The target is a DUF1971 domain-containing protein from Sphingomonadales: MTANRFALPEAVTSYRRIGPFTSANLPGGLLREHRLKEGNWGRVEVKSGSIGFVWDDDGADKGGVAVVRARQTIIVPPTVPHHLQSLGEEFELEIEFLSEG

The starting antibody Fv, numbered sequentially along each chain, is: VH: QVQLVESGGGVVKPGGSLRVSCVVSGFTDDDYEEHWVRQAPGKGLEWVSSIMTSTGNTNYAESVKGRFTISRDNAKNSLYLQMNSLRAEDTAVYYCARQNFLQLEDDDDEPWGQGTLVTVSS VL: QAVVTQPPSVSGAPGQRVIISCTGSGSNSDHGYIIHWYQQLPGTAPKLLIYGNNYRASGVPDRFSGSKSGTSASLAITGLQAEDEADYYCQSFGRNNTLVFGGGTKLTVL

In silico complex, binder last:
Amino acid sequence: MTANRFALPEAVTSYRRIGPFTSANLPGGLLREHRLKEGNWGRVEVKSGSIGFVWDDDGADKGGVAVVRARQTIIVPPTVPHHLQSLGEEFELEIEFLSEG
Amino acid sequence: QVQLVESGGGVVKPGGSLRVSCVVSGFTDDDYEEHWVRQAPGKGLEWVSSIMTSTGNTNYAESVKGRFTISRDNAKNSLYLQMNSLRAEDTAVYYCARQNFLQLEDDDDEPWGQGTLVTVSS
Amino acid sequence: QAVVTQPPSVSGAPGQRVIISCTGSGSNSDHGYIIHWYQQLPGTAPKLLIYGNNYRASGVPDRFSGSKSGTSASLAITGLQAEDEADYYCQSFGRNNTLVFGGGTKLTVL
């Protein structure tokens, strides 16, 4: 279940799409606690398999692992700490970046 | 701090080949896109090529496609641009630069090198 | 192909405000509405000033600001100082995540 904690604002514009990434080449920065620069939104789109998503801020969802499966997405707002987590299986995902403005 | 240093520039005849290099010093990471950007004398910046360090995926400007090859040696933490079939219009200072493609808050990871001059003349 | 166009030069006196424009044209890409700004001081490599149209890079003074309206973006520099004399480039994305730089604007501080 991957109910999105956040929704994209209507006024964001896509400016990059990166990937696809697999377990073999997923950037290490995504597996450590990180946050997006101010003004940047992310959309993680799982193409196959599944990956864990963890919110690291002090909200109600802290520490819980959301499983994001094929054809699901999760929206990442600016500055909110989070990280991806391996579930021990193969996956393929892409990331879309969107800017406010 | 991460530093980028280019080398390998020089004078080459039209139709010749040259390889320029960029040594990345400091922390090795797979969160970056590494770019070659060139600047002809008295002119503006022109993007040439990029490589994504995590996937190895490459991209090229149309003006160099088929003639230039970007590559990376992870053991030496070095970025290369192999330039073949060189033309007079390829004369420029070649900069290497890197950008964090994850858009993370640490923006000191977007440095440029000082450039290396490639002159294509007969 | 996406093209971004800048005036070749602008000038201002110390303490004044100057604006450098960057106007997009040509084929729109998925990413044609995002502008970054770079400063190139004489004899040096470029460095990032503004990303995502209006966000300052770390260490950039707040007298530098970016804005965008439609296909037109602007870099504003207030409280102009002698050390601001440089070339300024806007950069956008073209098709297939290619990068496109404007022709550059030389800022002269009088």

Every structure and change in binding described here is a computed prediction, not a measurement.

## Variant 1

Modeling suggests that with heavy-chain D30M+L104Q the binder roughly retains its affinity. M30 trades contacts with target P27 and G28 for N25, while Q104 stays against target H34 and hydrogen-bonds to G29. Gains and losses may cancel, and the starting design stays.

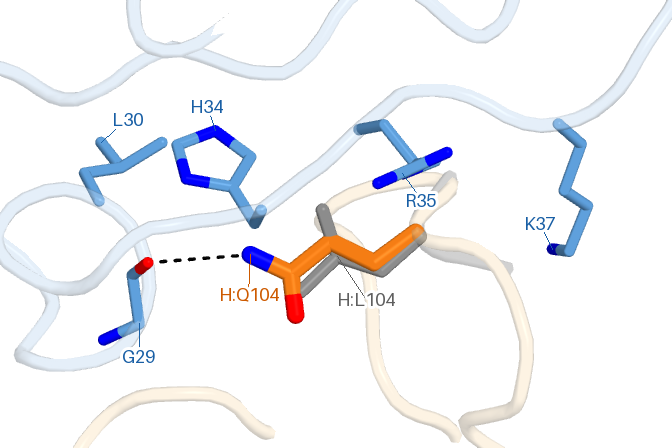
Heavy-chain L104Q near target G29 and H34, with the old side chain gray, the new orange and target residues blue. Throughout, dashed lines are the polar contacts of just the one model drawn; the description keeps to bonds found in a majority of the models.

## Variant 2

If heavy-chain S54Y and light-chain Y33L+F93D+N97V are introduced, predicted binding is greatly impaired. Y54 still meets target P27, but light-chain positions 93 and 97 lose their packing against target R16 and hydrogen bond to the R17 backbone, plausibly part of the cost.

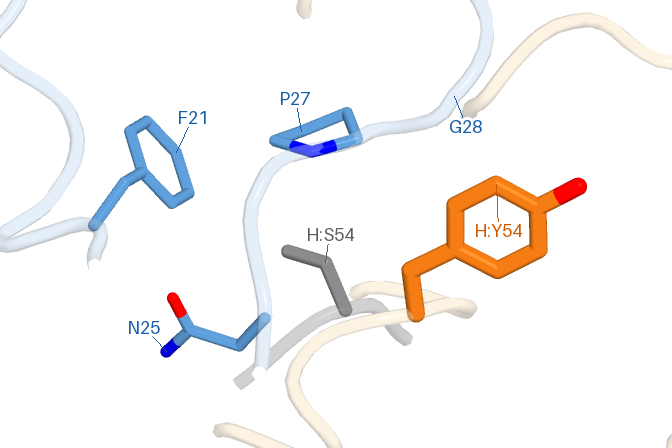
Heavy-chain S54Y near target F21 and P27.

## Variant 3

Heavy-chain D30E+E33R+L104I with light-chain Y51P is predicted to be strongly detrimental. No reliable bound arrangement emerges, so contacts cannot explain why. One suspect is E33R, which makes the salt-bridge partner of target R16 positive.

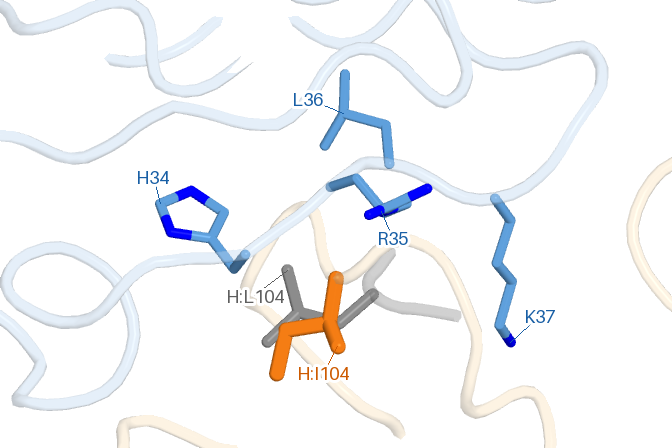
Heavy-chain L104I overlaid on the earlier pose, near target H34.

## Variant 4

Heavy-chain D107G with light-chain G52N+Y55F+N97L decreases predicted affinity. F55, lacking tyrosine's hydroxyl, loses the hydrogen bond to target E100, and L97 loses the one to target R17. Removing these polar groups probably contributes.

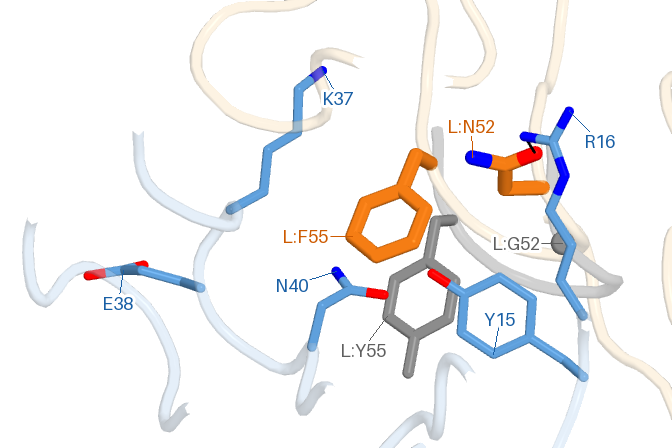
Light-chain G52N+Y55F near target Y15 and E38, with the old binder overlaid on the new pose.

## Variant 5

With heavy-chain L104V and light-chain Y33S, the modeled interface binds about as well. Valine preserves the contact with target H34, and Y33 only grazed target T13, so little seems lost. Neither mutation is kept.

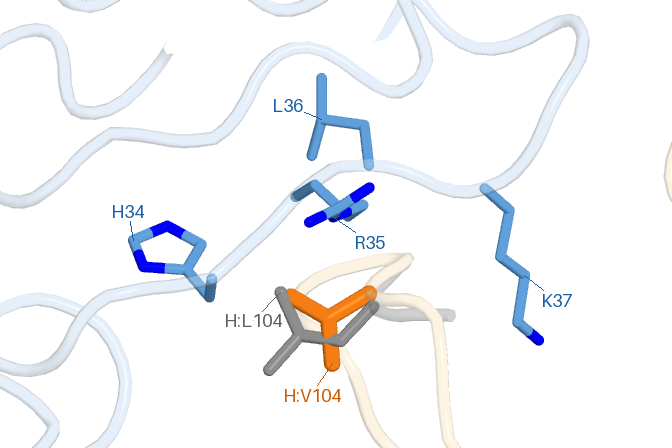
Heavy-chain L104V near target H34.

## Variant 6

Set against the best design so far, heavy-chain Q103T with light-chain Y55N gives inferior predicted binding. T103 gives up packing against target Y15, N40 and F97 and a backbone hydrogen bond with K37. N55 finds no lasting partner.

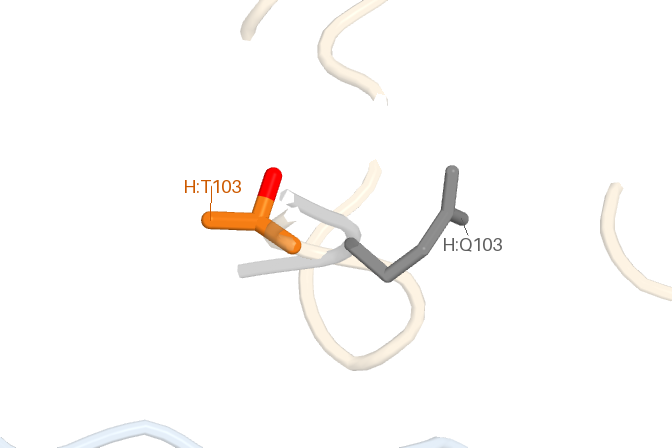
Heavy-chain Q103T, with the old binder overlaid on the new pose and no target residue near enough to draw.

## Variant 7

Modeling suggests that with heavy-chain Q103P and light-chain Y55D the binder gains affinity. P103, in CDR-H3, nestles against target L36, N40 and F97 and keeps the backbone bond with K37. D55, in CDR-L2, forms a salt bridge with that same lysine. A stiffer loop and a complementary charge may each help, though their effects are not separated. Both mutations are carried forward.

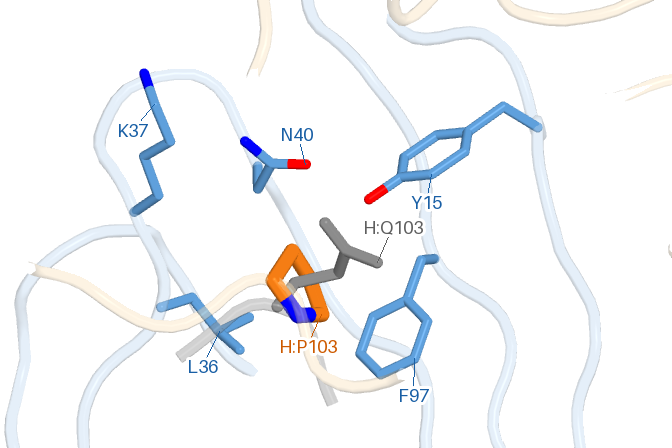
Heavy-chain Q103P near target L36, K37, N40 and F97.

## Variant 8

If heavy-chain N57T and light-chain L99D are introduced, predicted binding is impaired. T57 loses a hydrogen bond to the target G19 backbone. Light-chain position 99 has no stable target contact before or after, so any effect there is presumably indirect.

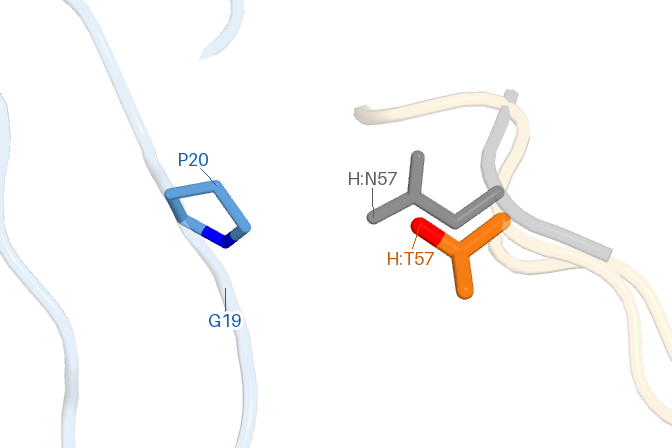
Heavy-chain N57T near target G19 and P20.

## Variant 9

Heavy-chain P103R with light-chain G32L+Y51F+F93W is computed to be detrimental. R103 keeps the backbone bond but brings positive charge close to target R16, a likely repulsion. Light-chain F51 leaves target K37, and W93 only brushes target R16.

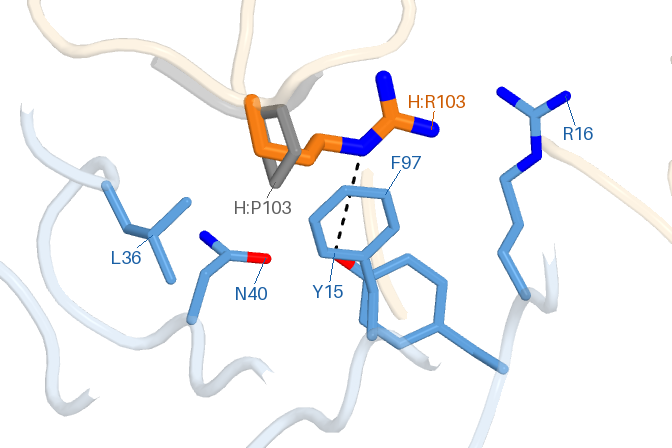
Heavy-chain P103R near target Y15, R16 and F97.

## Variant 10

Heavy-chain N57T+E105P with light-chain H31A+I34V increases predicted affinity. P105, in CDR-H3, surrenders a salt bridge and backbone bond with target R35 but lies along R35, L36 and K37. Broader packing and rigidity may outweigh the lost polar contacts. V34 still meets target Y15, while A31 and T57 make little or no contact. All four mutations are carried forward, with none individually credited.

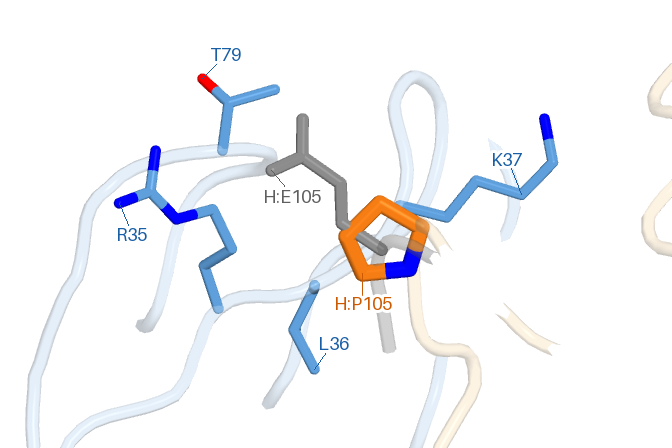
Heavy-chain E105P near target R35, L36 and K37.

## Variant 11

With heavy-chain T55S and light-chain R95S, the modeled interface binds much as before. Serine still rests against target F21 and N25, suggesting that threonine's methyl is dispensable, and light-chain position 95 remains unengaged. Neither mutation is kept.

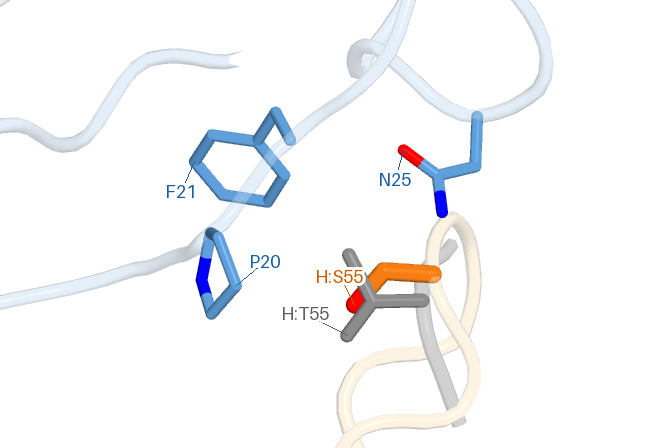
Heavy-chain T55S near target F21 and N25.

## Variant 12

Against the best design so far, heavy-chain S54G+N100L with light-chain D30E+D55R gives far inferior predicted binding. R55 exchanges the salt bridge with target K37 for one with E100. This apparently cannot compensate when G54 also leaves target P27 and light-chain E30 leaves target Y15.

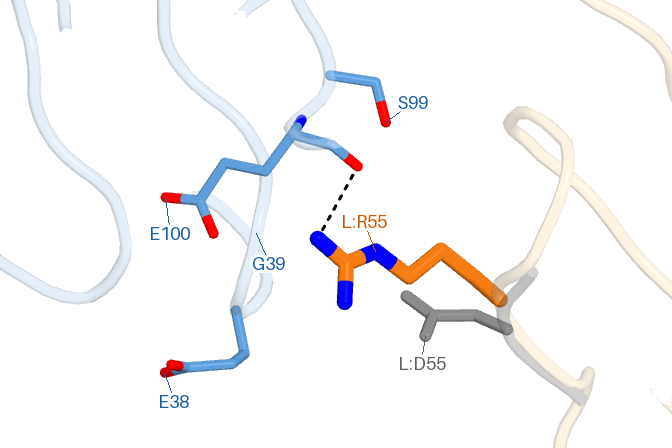
Light-chain D55R near target E100, with the old binder overlaid on the new pose.

## Variant 13

Modeling suggests that with heavy-chain M52E and light-chain L99D the binder loses much affinity. D99 gains a salt bridge with target R16, but E52 loses methionine's packing against target F21. A carboxylate probably suits this hydrophobic patch poorly.

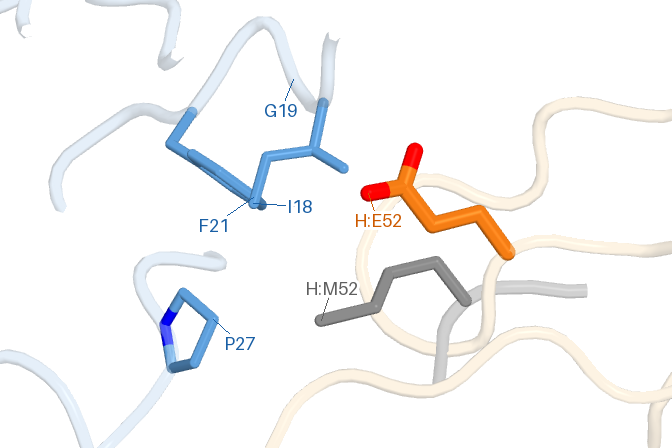
Heavy-chain M52E near target I18 and F21.

## Variant 14

If heavy-chain N100R+P103G+P105I and light-chain Y33L are introduced, predicted binding is impaired. G103 disengages, and I105 reaches target R35 and L36 but not K37. Removing both prolines may also loosen CDR-H3.

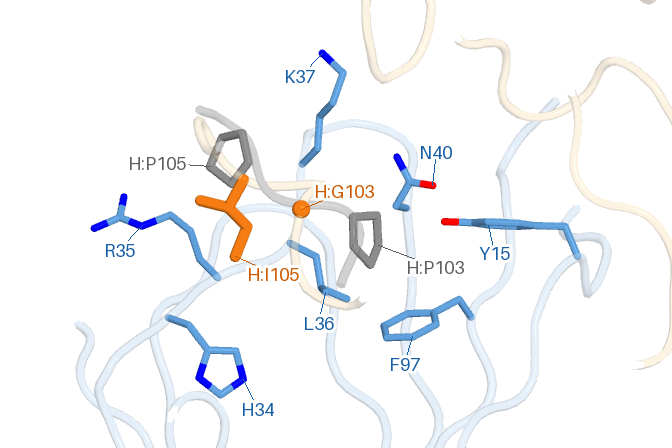
Heavy-chain P103G+P105I near target R35, L36, K37 and F97.

## Variant 15

Heavy-chain D30G+F101D+P105I with light-chain S29L is predicted to be severely detrimental. The modeled complex is too uncertain to read. F101 previously lay against target I18, P27 and L30, a nonpolar surface unlikely to welcome aspartate.

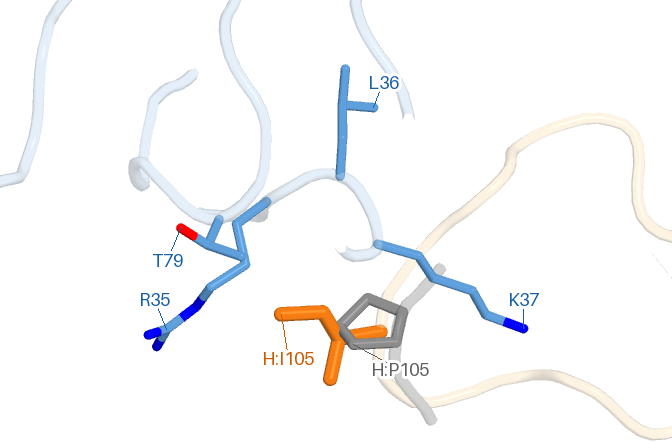
Heavy-chain P105I near target R35, L36 and K37.

## Variant 16

Heavy-chain S54K+F101M+P103S with light-chain F93L sharply decreases predicted affinity. Again the binder has no dependable placement. Every replaced residue touched the target, so the damage may be cumulative.

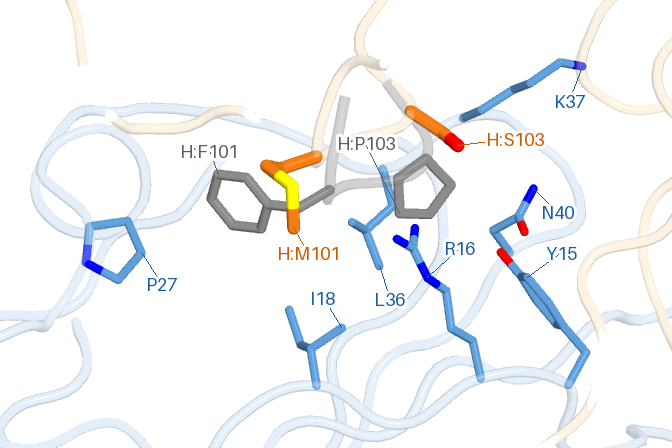
Heavy-chain F101M+P103S overlaid on the earlier pose, near target I18, P27 and L36.

## Variant 17

With heavy-chain D30W+F101E and light-chain N54W+D55Q, the modeled interface binds far worse. The binder shifts, E101 loses phenylalanine's hydrophobic contacts, and both light-chain positions release target K37. W30 swaps a salt bridge with target R32 for packing against G29, L30 and H34, seemingly too little in return.

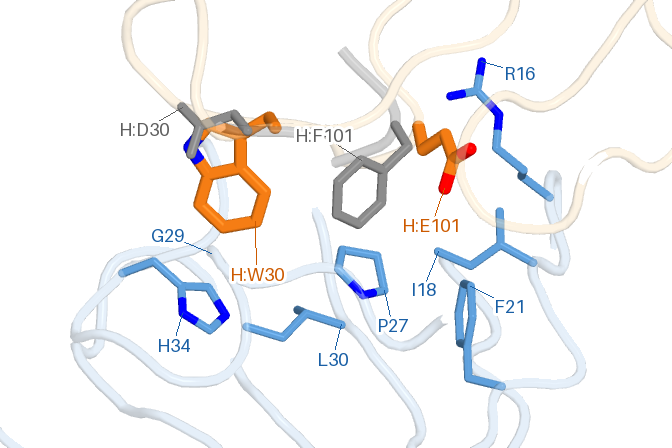
Heavy-chain D30W+F101E near target I18, P27, L30 and H34.

## Variant 18

Against the best design so far, heavy-chain T55S+P103Y with light-chain V34I+N97Q gives far inferior predicted binding. Y103, perhaps too bulky for proline's niche, turns toward target Y15 and R16 and loses the backbone bond with K37. Q97 loses the hydrogen bond to target R17.

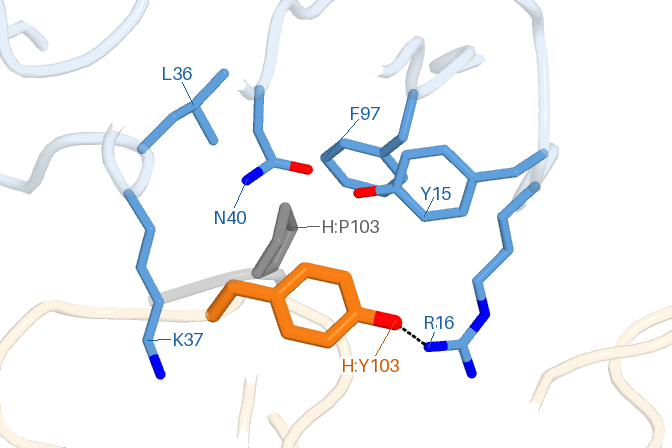
Heavy-chain P103Y near target Y15, R16 and K37.

## What the predictions favor

The best design overall is variant 10, carrying heavy-chain N57T+Q103P+E105P and light-chain H31A+I34V+Y55D. It is predicted to bind far better than the start, with a confidently modeled interface.

Its sequence is: VH: QVQLVESGGGVVKPGGSLRVSCVVSGFTDDDYEEHWVRQAPGKGLEWVSSIMTSTGTTNYAESVKGRFTISRDNAKNSLYLQMNSLRAEDTAVYYCARQNFLPLPDDDDEPWGQGTLVTVSS VL: QAVVTQPPSVSGAPGQRVIISCTGSGSNSDAGYVIHWYQQLPGTAPKLLIYGNNDRASGVPDRFSGSKSGTSASLAITGLQAEDEADYYCQSFGRNNTLVFGGGTKLTVL

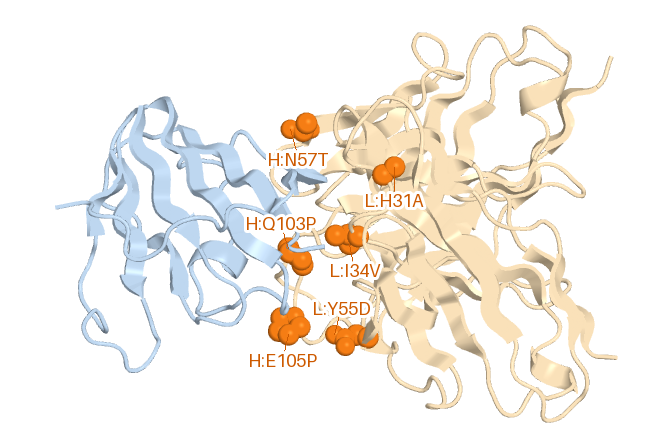
The final complex, with the target pale blue, the binder pale orange and side chains that differ from the start as orange spheres.

The predictions favor a nonpolar center built on CDR-H3. Heavy-chain F101 covers target I18, P27 and L30, heavy-chain L102 meets target L30 and F97, and prolines at heavy-chain 103 and 105 fit around target L36 and K37. Beside them, heavy-chain M52 covers target F21.

Around this center, they favor acids facing the target's basic residues: heavy-chain D30 for R32, heavy-chain E33 for R16 and light-chain D55 for K37. Light-chain F93 supplies an aromatic ring against target Y15 and R16, and light-chain N97 an amide for the target R17 backbone. Heavy-chain positions 55 and 104 appear to tolerate modest changes.

Although the mutations come in groups, the predictions argue against acids at heavy-chain 52 and 101, against replacing heavy-chain P103, and against positive charge at heavy-chain 33 or light-chain 55.